A site made mostly of loops poses an awkward chemical problem. On this bacterial DUF596 domain-containing protein, aromatic rings and other greasy side chains lie among charged residues and exposed backbone. A binder has to cover the greasy parts without leaving the polar ones cut off from water and short of a partner.

The target sequence: MSEFQRLFAGRLWSVMSWEQLDAFWKRIGGEGWYVYAVGESVPAAPVTPEALAAFIEKIDALLRREHHHDYCGIVYADDLETPTFVKIFDPNNLGVSCGFSDNPPLPGWILSRVPPEDLKPAAPLPEGRRRWWRALFG

The starting design, a helical minibinder of 84 residues: MIEELKKILKKLEEKGGIDIEEEIEEFIEEIKKKKKDAIIKAMQKIANKVQEAFSKTGQTDKANYTLHGALRMVFRNIKKKEEQ

Backbone model:
């Protein structure tokens, strides 16, 4: 089992409030971060610190705009103080389940210190999500 | 709503083999007070214990999705009552 697979299946802590998310983003920066949109090409190399910062600004705005709630609860990390692996769930791909699900949604995006692997989503990305991603990464 | 929430959370308690009854009771009490920040903090306490248990069996996402659904139910209910 690869380190990516271990982190993906491992312990993840929720960023439950928008205030916690503000603080959390400050812990992610510099060199060595892969940015993976699940459904797009798996990144072969870490992004530049500038591209990482641009992604964080854009994803933060997207989550706050589209997750219409007074709580966050859609960002998860292996460690909230010194993160190395972050799952970001798409507010438009969460469903409405109120119970334990055998088939939870995949994250929409992953920030990772280790190289990601293809999660092989079953459905193609909506055109709006592909355009959003292309505007950032080409 | 309250009884449905308890059912969902007690099922997580059973599936995880953990004791979160005090955390569940605190969460329910904060919901009755409708203090949004306190509700979030109470859910975080539940989430911390649930993550400890469910990561051992690779069921992190199932557990997280369940807790998210519970929190959504609470906040939709608060919003609905504020509009009445």
């Amino acid at each position: 089992m690869s380190e990516f697979q271990r982190l993906f299946a491992g312990r993840l802590w929720s960023v439950m409030s928008w205030e916690q998310l503000d603080a959390f983003w400050k812990r992610i920066g510099g060199e060595g971060w892969y940015v993976y949109a699940v459904g797009e090409s798996v990144p072969a190399a870490p992004v530049t610190p500038e591209a990482l910062a641009a992604f964080i600004e854009k994803i933060d705005a997207l989550l706050r705009r589209e997750h219409h709630h007074d709580y966050c609860g859609i960002v998860y990390a292996d460690d909230l103080e010194t993160p190395t692996f972050v799952k970001i769930f798409d507010p438009n791909n969460l469903g409405v389940s109120c119970g334990f699900s055998d088939n939870p949604p995949l994250p929409g995006w992953i920030l990772s210190r280790v190289p990601p692997e293809d999660l092989k989503p079953a459905a193609p990305l909506p055109e709006g999500r592909r355009r959003w991603w292309r505007a950032l990464f080409g | 709503m309250i009884e449905e929430l308890k059912k969902i959370l007690k099922k997580l308690e059973e599936k995880g083999g953990i004791d979160i009854e005090e955390e569940i009771e605190e969460f329910i009490e904060e919901i009755k007070k409708k203090k949004k920040d306190a509700i979030i903090k109470a859910m975080q306490k539940i989430a911390n214990k649930v993550q400890e248990a469910f990561s051992k069996t690779g069921q992190t996402d199932k557990a997280n999705y369940t807790l998210h659904g519970a929190l959504r139910m609470v906040f939709r209910n608060i919003k609905k009552k504020e509009e009445q």

Each round applied script-chosen edits to the incumbent, the best design so far. All structures and binding effects here were computed, and none was tested by experiment.

## Round 1: Ala63Arg/Leu71Pro

Both edits fell in binder helix 4, where Ala63 grazed the target's Phe100 and Leu71 rested against its Tyr71. The pair was expected to weaken the complex greatly and was dropped.

The variant could not be placed reliably on the target. Proline within a helix disrupts backbone hydrogen bonding, making it the natural suspect, but the arginine may also have contributed.

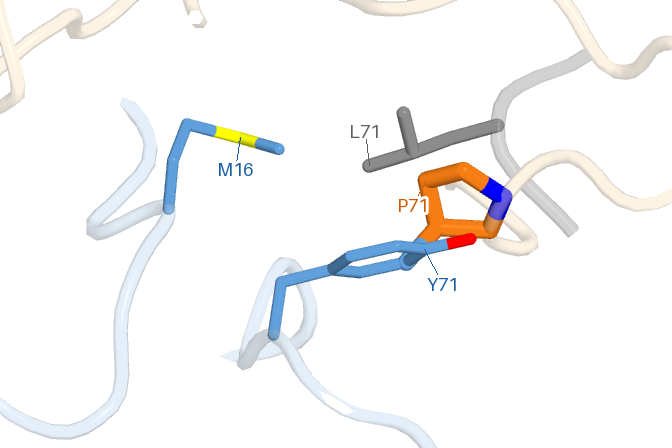
Leu71Pro near target Met16 and Tyr71, with the old side chain in gray, the new one in orange and target residues in blue. Each close-up shows one of several predicted models, with close polar atoms joined by dashes; the text follows the consensus of the predictions, so the two can differ.

## Round 2: Leu71Arg

Binder Leu71, the neighbor of target Tyr71, was now changed alone. The Leu71Arg variant was predicted to bind worse than the incumbent.

Arginine touched target Met16 and Tyr71 and hydrogen-bonded to Tyr76 and the Gly73 backbone. However, binder Tyr65 lost its hydrogen bond to the target's Leu94 backbone. The new bonds perhaps failed to repay the cost of partly burying a charge.

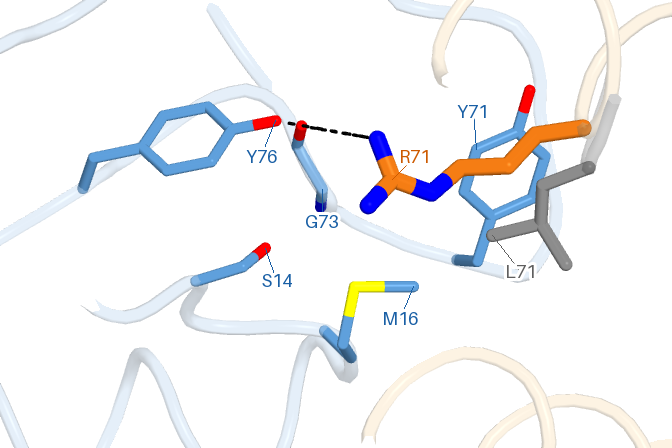
Leu71Arg with target Ser14, Met16, Tyr71, Gly73 and Tyr76.

## Round 3: Gln44Ile

Gln44, in binder helix 3, lay against target Met16. In silico, Gln44Ile lowered affinity for the target.

Isoleucine still reached Met16, but the binder's adjacent Met43 no longer did. A greasy residue can suit methionine, yet this branched shape may have disturbed the local fit.

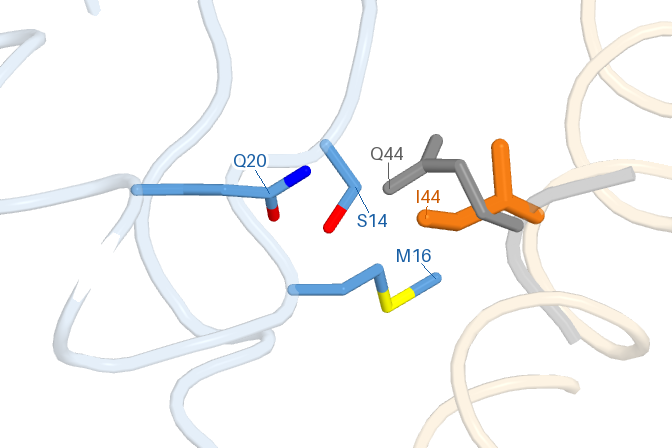
Gln44Ile beside target Ser14, Met16 and Gln20.

## Round 4: Asn64Val

Asn64, in binder helix 4, met Tyr76 on a target strand. With Asn64Val, the binder was predicted to outperform the incumbent, and the edit was carried forward.

Valine contacted both Tyr76 and Phe89 of the target. A small hydrocarbon probably suited these rings better than a polar amide, enough to offset the hydrogen bonds to target backbone that binder Gln51 and Tyr65 lost.

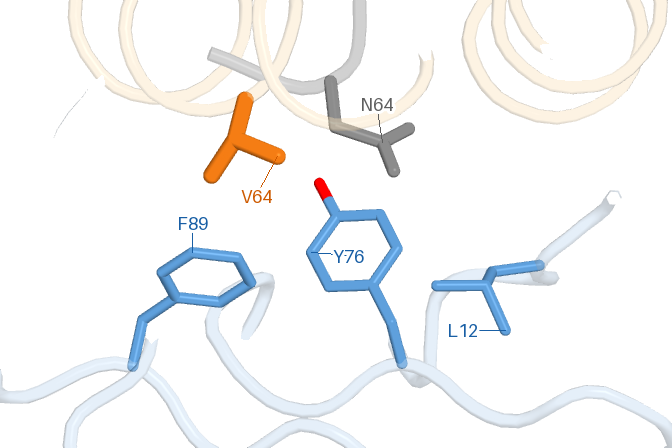
Asn64Val with target Leu12, Tyr76 and Phe89.

## Round 5: Gln51Glu

In the new incumbent, Gln51 of helix 3 also leaned on target Tyr76. The Gln51Glu form performed far worse than the incumbent in the predictions.

Glutamate touched target Trp13 and hydrogen-bonded to Ser14, while binder Asp61 and Val64 both lost contact with target Phe89. The added charge may have favored a polar arrangement at the expense of aromatic packing.

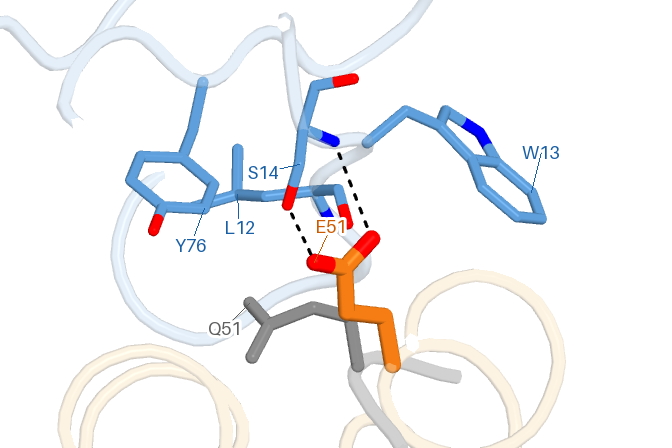
Gln51Glu near target Leu12, Trp13, Ser14 and Tyr76.

## Round 6: Thr60Tyr/Phe75Lys

In binder helix 4, Thr60 hydrogen-bonded to the backbone of target Ala9 and Gly10 and touched target Leu12. Binder Phe75 lay against target Asp70 and Tyr71. Together, the edits were expected to weaken the complex severely.

No dependable bound arrangement emerged. Tyrosine may have been too bulky for threonine's place, and lysine a poor substitute for a ring, but their effects could not be separated.

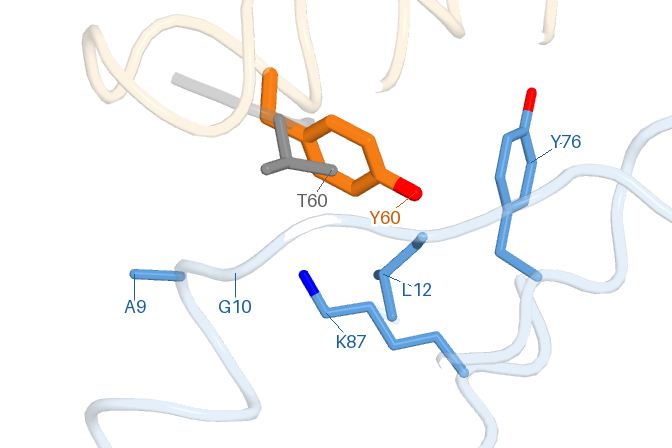
Thr60Tyr, laid onto the earlier design's pose, with target Ala9, Gly10, Leu12, Tyr76 and Lys87.

## Round 7: Ala47Ser

Ala47, in binder helix 3, only brushed target Met16. The Ala47Ser variant was predicted to bind about as well as the incumbent and was not kept.

Serine made just glancing contact with target Ser14, Met16 and Tyr76. Its hydroxyl apparently found little to gain or disturb.

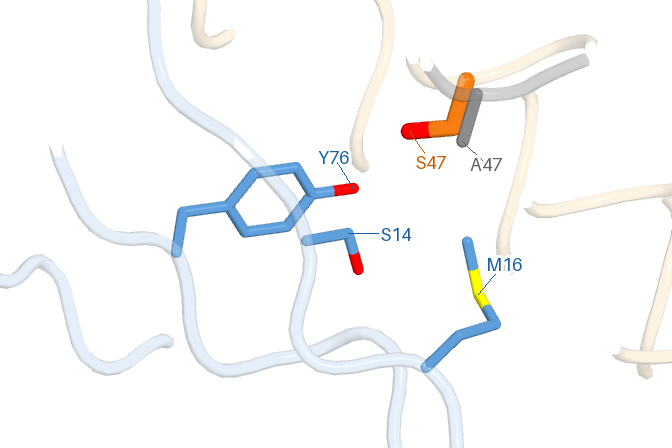
Ala47Ser with target Ser14, Met16 and Tyr76.

## Round 8: Leu12Ser

The binder's Leu12, in helix 1, sat against target Phe100. In silico, Leu12Ser lowered affinity sharply.

The variant's position on the target was too uncertain to read contacts from. A small polar residue plausibly removed hydrophobic cover for the ring, and may also have loosened the binder's own fold.

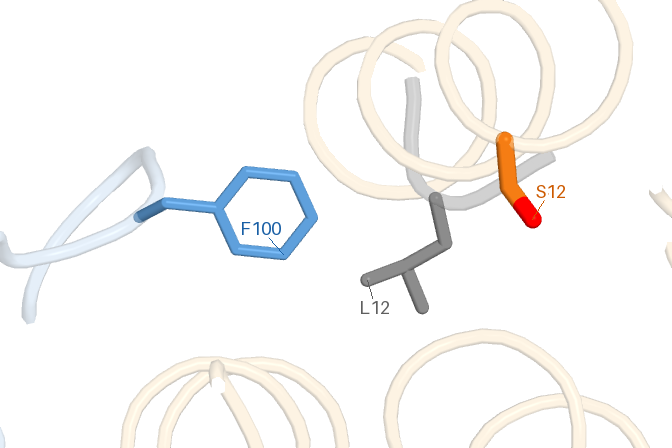
Binder Leu12Ser, laid onto the earlier design's pose, beside target Phe100.

## Round 9: Asp61Pro

Asp61, early in binder helix 4, formed a salt bridge with target Lys87 and touched Phe89 and Pro104. With Asp61Pro, the binder was predicted to fall far short of the incumbent.

The modeled complex was unreliable. Proline cannot pair with lysine's charge, a likely cost, and it also constrains the backbone.

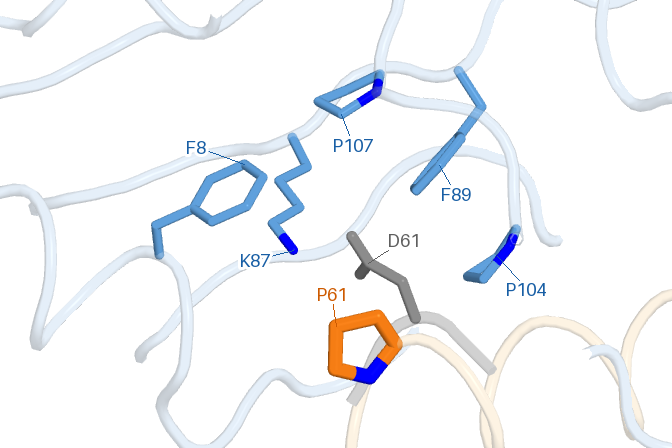
Asp61Pro among target Phe8, Lys87, Phe89, Pro104 and Pro107.

## Round 10: Lys15Glu/Thr66Val

Lys15 of binder helix 1 contacted target Phe100, while Thr66 of helix 4 skimmed target Gly99 and Phe100. The Lys15Glu/Thr66Val form was computed to perform better than the incumbent, and both edits joined Asn64Val.

Glu15 kept the contact with the ring, and Val66 settled against target Gly99 and Phe100. Binder Lys11 also reached Phe100 as binder Phe54 left it, and binder Thr60 gained a hydrogen bond to target Lys87. Trading threonine's hydroxyl for a methyl plausibly suited the aromatic surface, though neither edit could be credited alone.

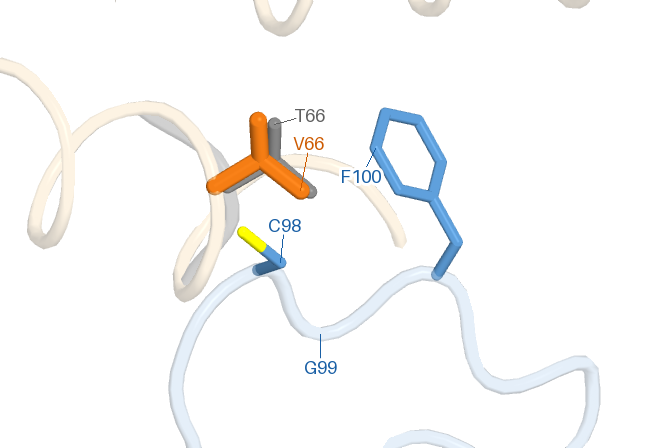
Thr66Val with target Cys98, Gly99 and Phe100.

## Round 11: Glu15Ser

The binder's newly installed Glu15 lay against target Phe100. Shortening it to serine was expected to weaken the complex.

Serine still touched the ring and binder Phe54 returned to it, so the contacts did not explain the decline. A longer side chain may offer more cover or better support the helix.

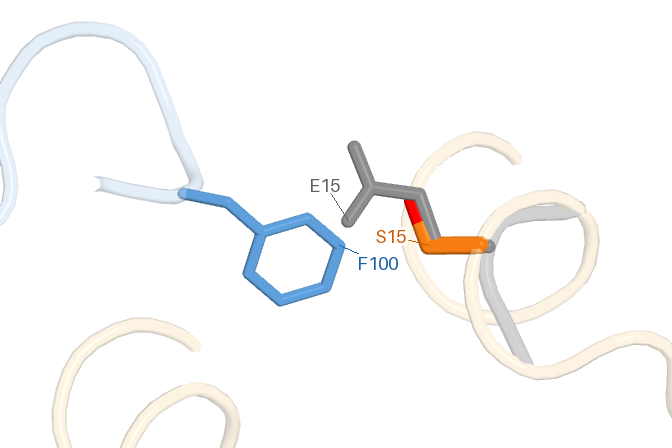
Glu15Ser beside target Phe100.

## Round 12: Asp61Tyr

This edit put a ring in place of binder Asp61, which paired with target Lys87 next to Phe89 and Pro104. The Asp61Tyr variant was predicted to bind far worse.

It had no trustworthy placement on the target. Any benefit from having aromatic neighbors was probably outweighed by the missing charge or the extra bulk.

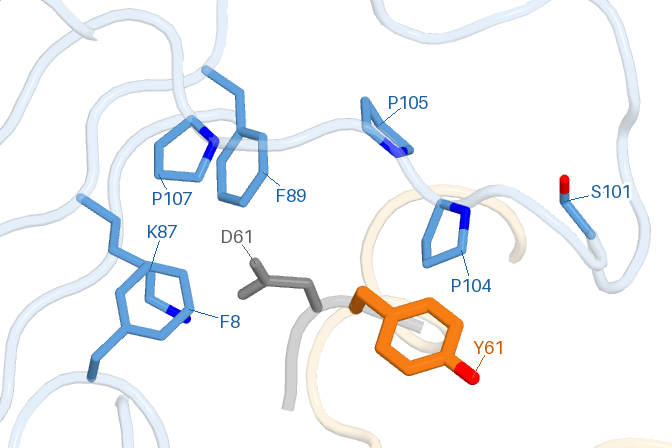
Asp61Tyr with target Phe8, Lys87, Phe89, Ser101, Pro104, Pro105 and Pro107.

## Round 13: Val50Ser

Val50, in binder helix 3, had no consistent contact with the target. In silico, Val50Ser lowered affinity.

Serine had none either, though contacts shifted elsewhere and binder Thr60 lost its hydrogen bond to target Lys87. The effect was presumably indirect, perhaps through the packing that positions the binder's helices.

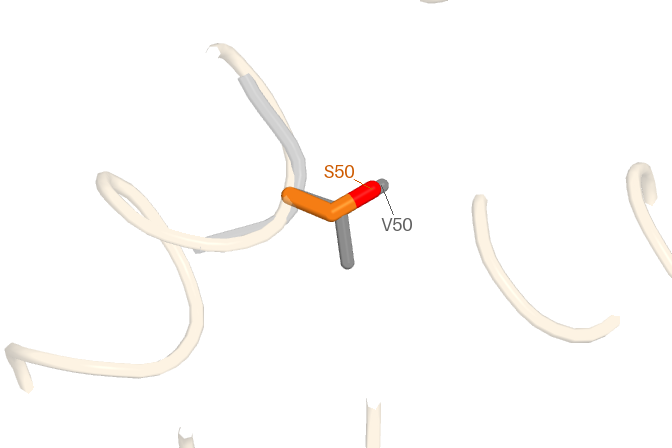
Val50Ser, with no target residue close enough to be drawn.

## Round 14: Asp61Leu

Binder Asp61, the salt-bridge partner of target Lys87, was exchanged for a hydrocarbon of similar shape. With Asp61Leu, the binder was predicted to underperform the incumbent by a wide margin.

Leucine nestled against target Phe8, Phe89 and Pro104, but the bridge was gone, as was the one between binder Glu52 and target Arg11. Proline, tyrosine and leucine all removed the negative charge at this position, making that the simplest shared explanation.

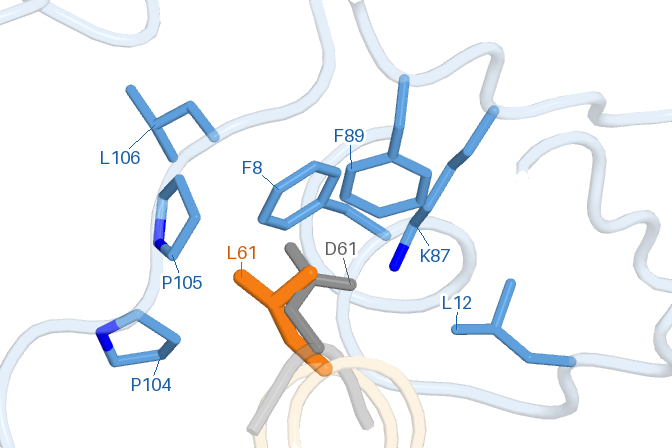
Asp61Leu among target Phe8, Leu12, Lys87, Phe89, Pro104, Pro105 and Leu106.

## Round 15: Tyr65Ala

Tyr65, in binder helix 4, rested on target Leu94 and Pro105. The Tyr65Ala form performed worse than the incumbent in the predictions.

Alanine only grazed target Leu94, Val96 and Ser97. A methyl group was probably too small to fill the space that tyrosine had occupied.

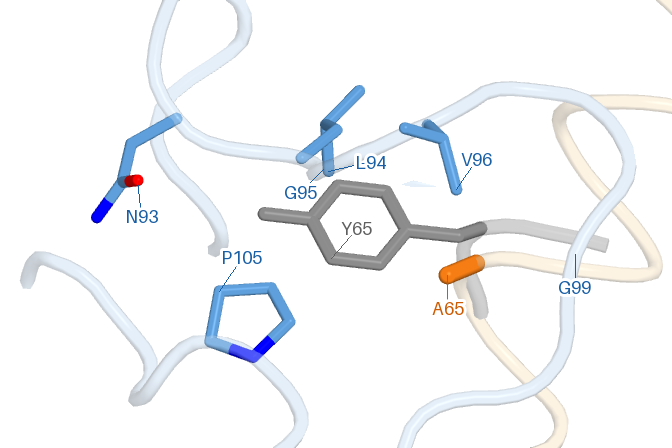
Tyr65Ala with target Asn93, Leu94, Gly95, Val96, Gly99 and Pro105.

## Round 16: Arg72Gln/Phe75Tyr

In binder helix 4, Arg72 touched target His69 and used its own backbone to hydrogen-bond to target Tyr71. Binder Phe75 contacted target Asp70 and Tyr71. Arg72Gln/Phe75Tyr was expected to weaken the complex greatly.

Both new residues kept those contacts. Elsewhere, hydrogen bonds vanished between binder Gln44 and target Gln20 and between binder His68 and target Tyr71. Those changes did not clearly account for so large a drop, or show which edit caused it.

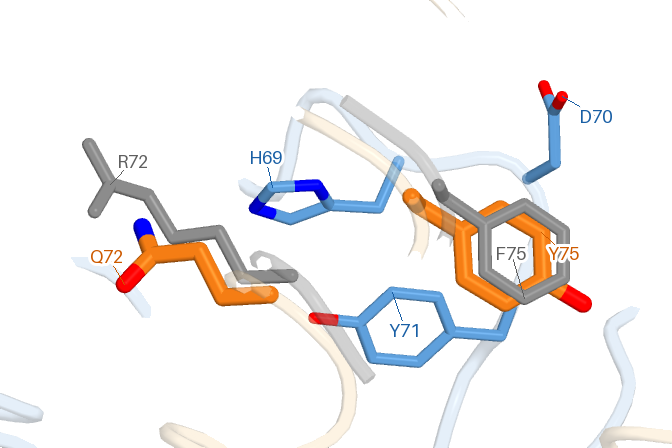
Arg72Gln/Phe75Tyr near target His69, Asp70 and Tyr71.

## Round 17: Tyr65Phe

This edit removed just the hydroxyl from binder Tyr65, which lay against target Leu94 and Pro105. The Tyr65Phe variant was predicted to bind far worse.

Phenylalanine kept those neighbors and added target Phe89 and Pro104. Across the interface, however, binder Gln51 left target Tyr76, and binder Glu52 lost its salt bridge to target Arg11. Since alanine also lacked the hydroxyl and cost less, the missing group alone was an incomplete explanation. The bare ring may have seated the binder differently.

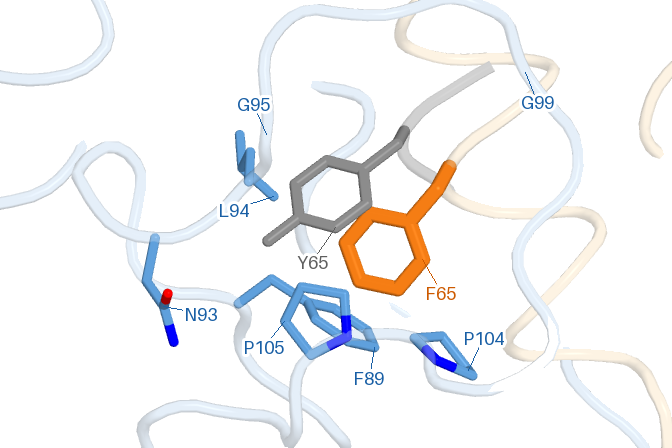
Tyr65Phe with target Phe89, Asn93, Leu94, Gly95, Gly99, Pro104 and Pro105.

## Round 18: His68Asn

His68, in binder helix 4, touched target His69, Tyr71 and Leu94, and hydrogen-bonded to Tyr71 through both side chain and backbone. With His68Asn, the binder was predicted to outperform the incumbent by a wide margin, and the edit was kept.

Asparagine stayed against target Leu94 and hydrogen-bonded to the backbone of target Gly73. In helix 3, binder Asn48 gained hydrogen bonds to target Ser14. The smaller amide probably matched the loop's backbone better and may have let the neighboring helix settle too.

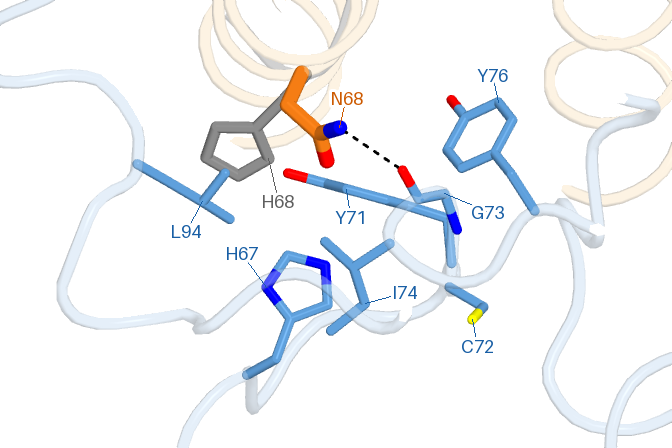
His68Asn with target His67, Tyr71, Cys72, Gly73, Ile74, Tyr76 and Leu94.

## The resulting design

The best design overall carried Lys15Glu/Asn64Val/Thr66Val/His68Asn. It was predicted to bind far better than the starting design, with a confidently modeled interface.

Its sequence: MIEELKKILKKLEEEGGIDIEEEIEEFIEEIKKKKKDAIIKAMQKIANKVQEAFSKTGQTDKAVYVLNGALRMVFRNIKKKEEQ

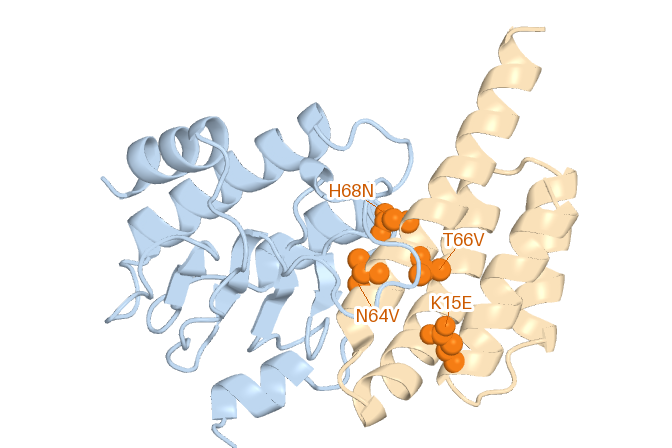
The whole final complex, with the target in pale blue, the binder in pale orange and the side chains that differ from the start as orange spheres.

## What this target wants

The predictions favored a close match of chemistries along binder helix 4. Position 61 did best as aspartate opposite target Lys87, and position 64 as a small hydrophobe against target Tyr76 and Phe89. Position 65 preferred tyrosine beside target Leu94 and Pro105, while position 68 preferred a compact amide that could reach the target's Gly73 backbone. Binder Leu71 and Phe75 supplied nonpolar cover for target Tyr71.

Around target Phe100, the favored design offered hydrophobic Ile8, Leu12 and Val66 along with the long side chains of Lys11 and Glu15, although Glu15 and Val66 were only introduced as a pair. On binder helix 3, the predictions preferred neutral glutamines at 44 and 51 and a valine at 50, away from the target. The salt bridge from binder Glu52 to target Arg11 also remained in the best design.

The predictions argued against removing the charge at binder position 61, adding one at 51 or 71, trimming Tyr65, or shrinking positions 12, 15 and 50 to serine. Replacing Phe75 looked risky too, though it was never changed alone. Several rejected edits made attractive contacts locally while others disappeared farther away, so each edit is best judged across the whole interface.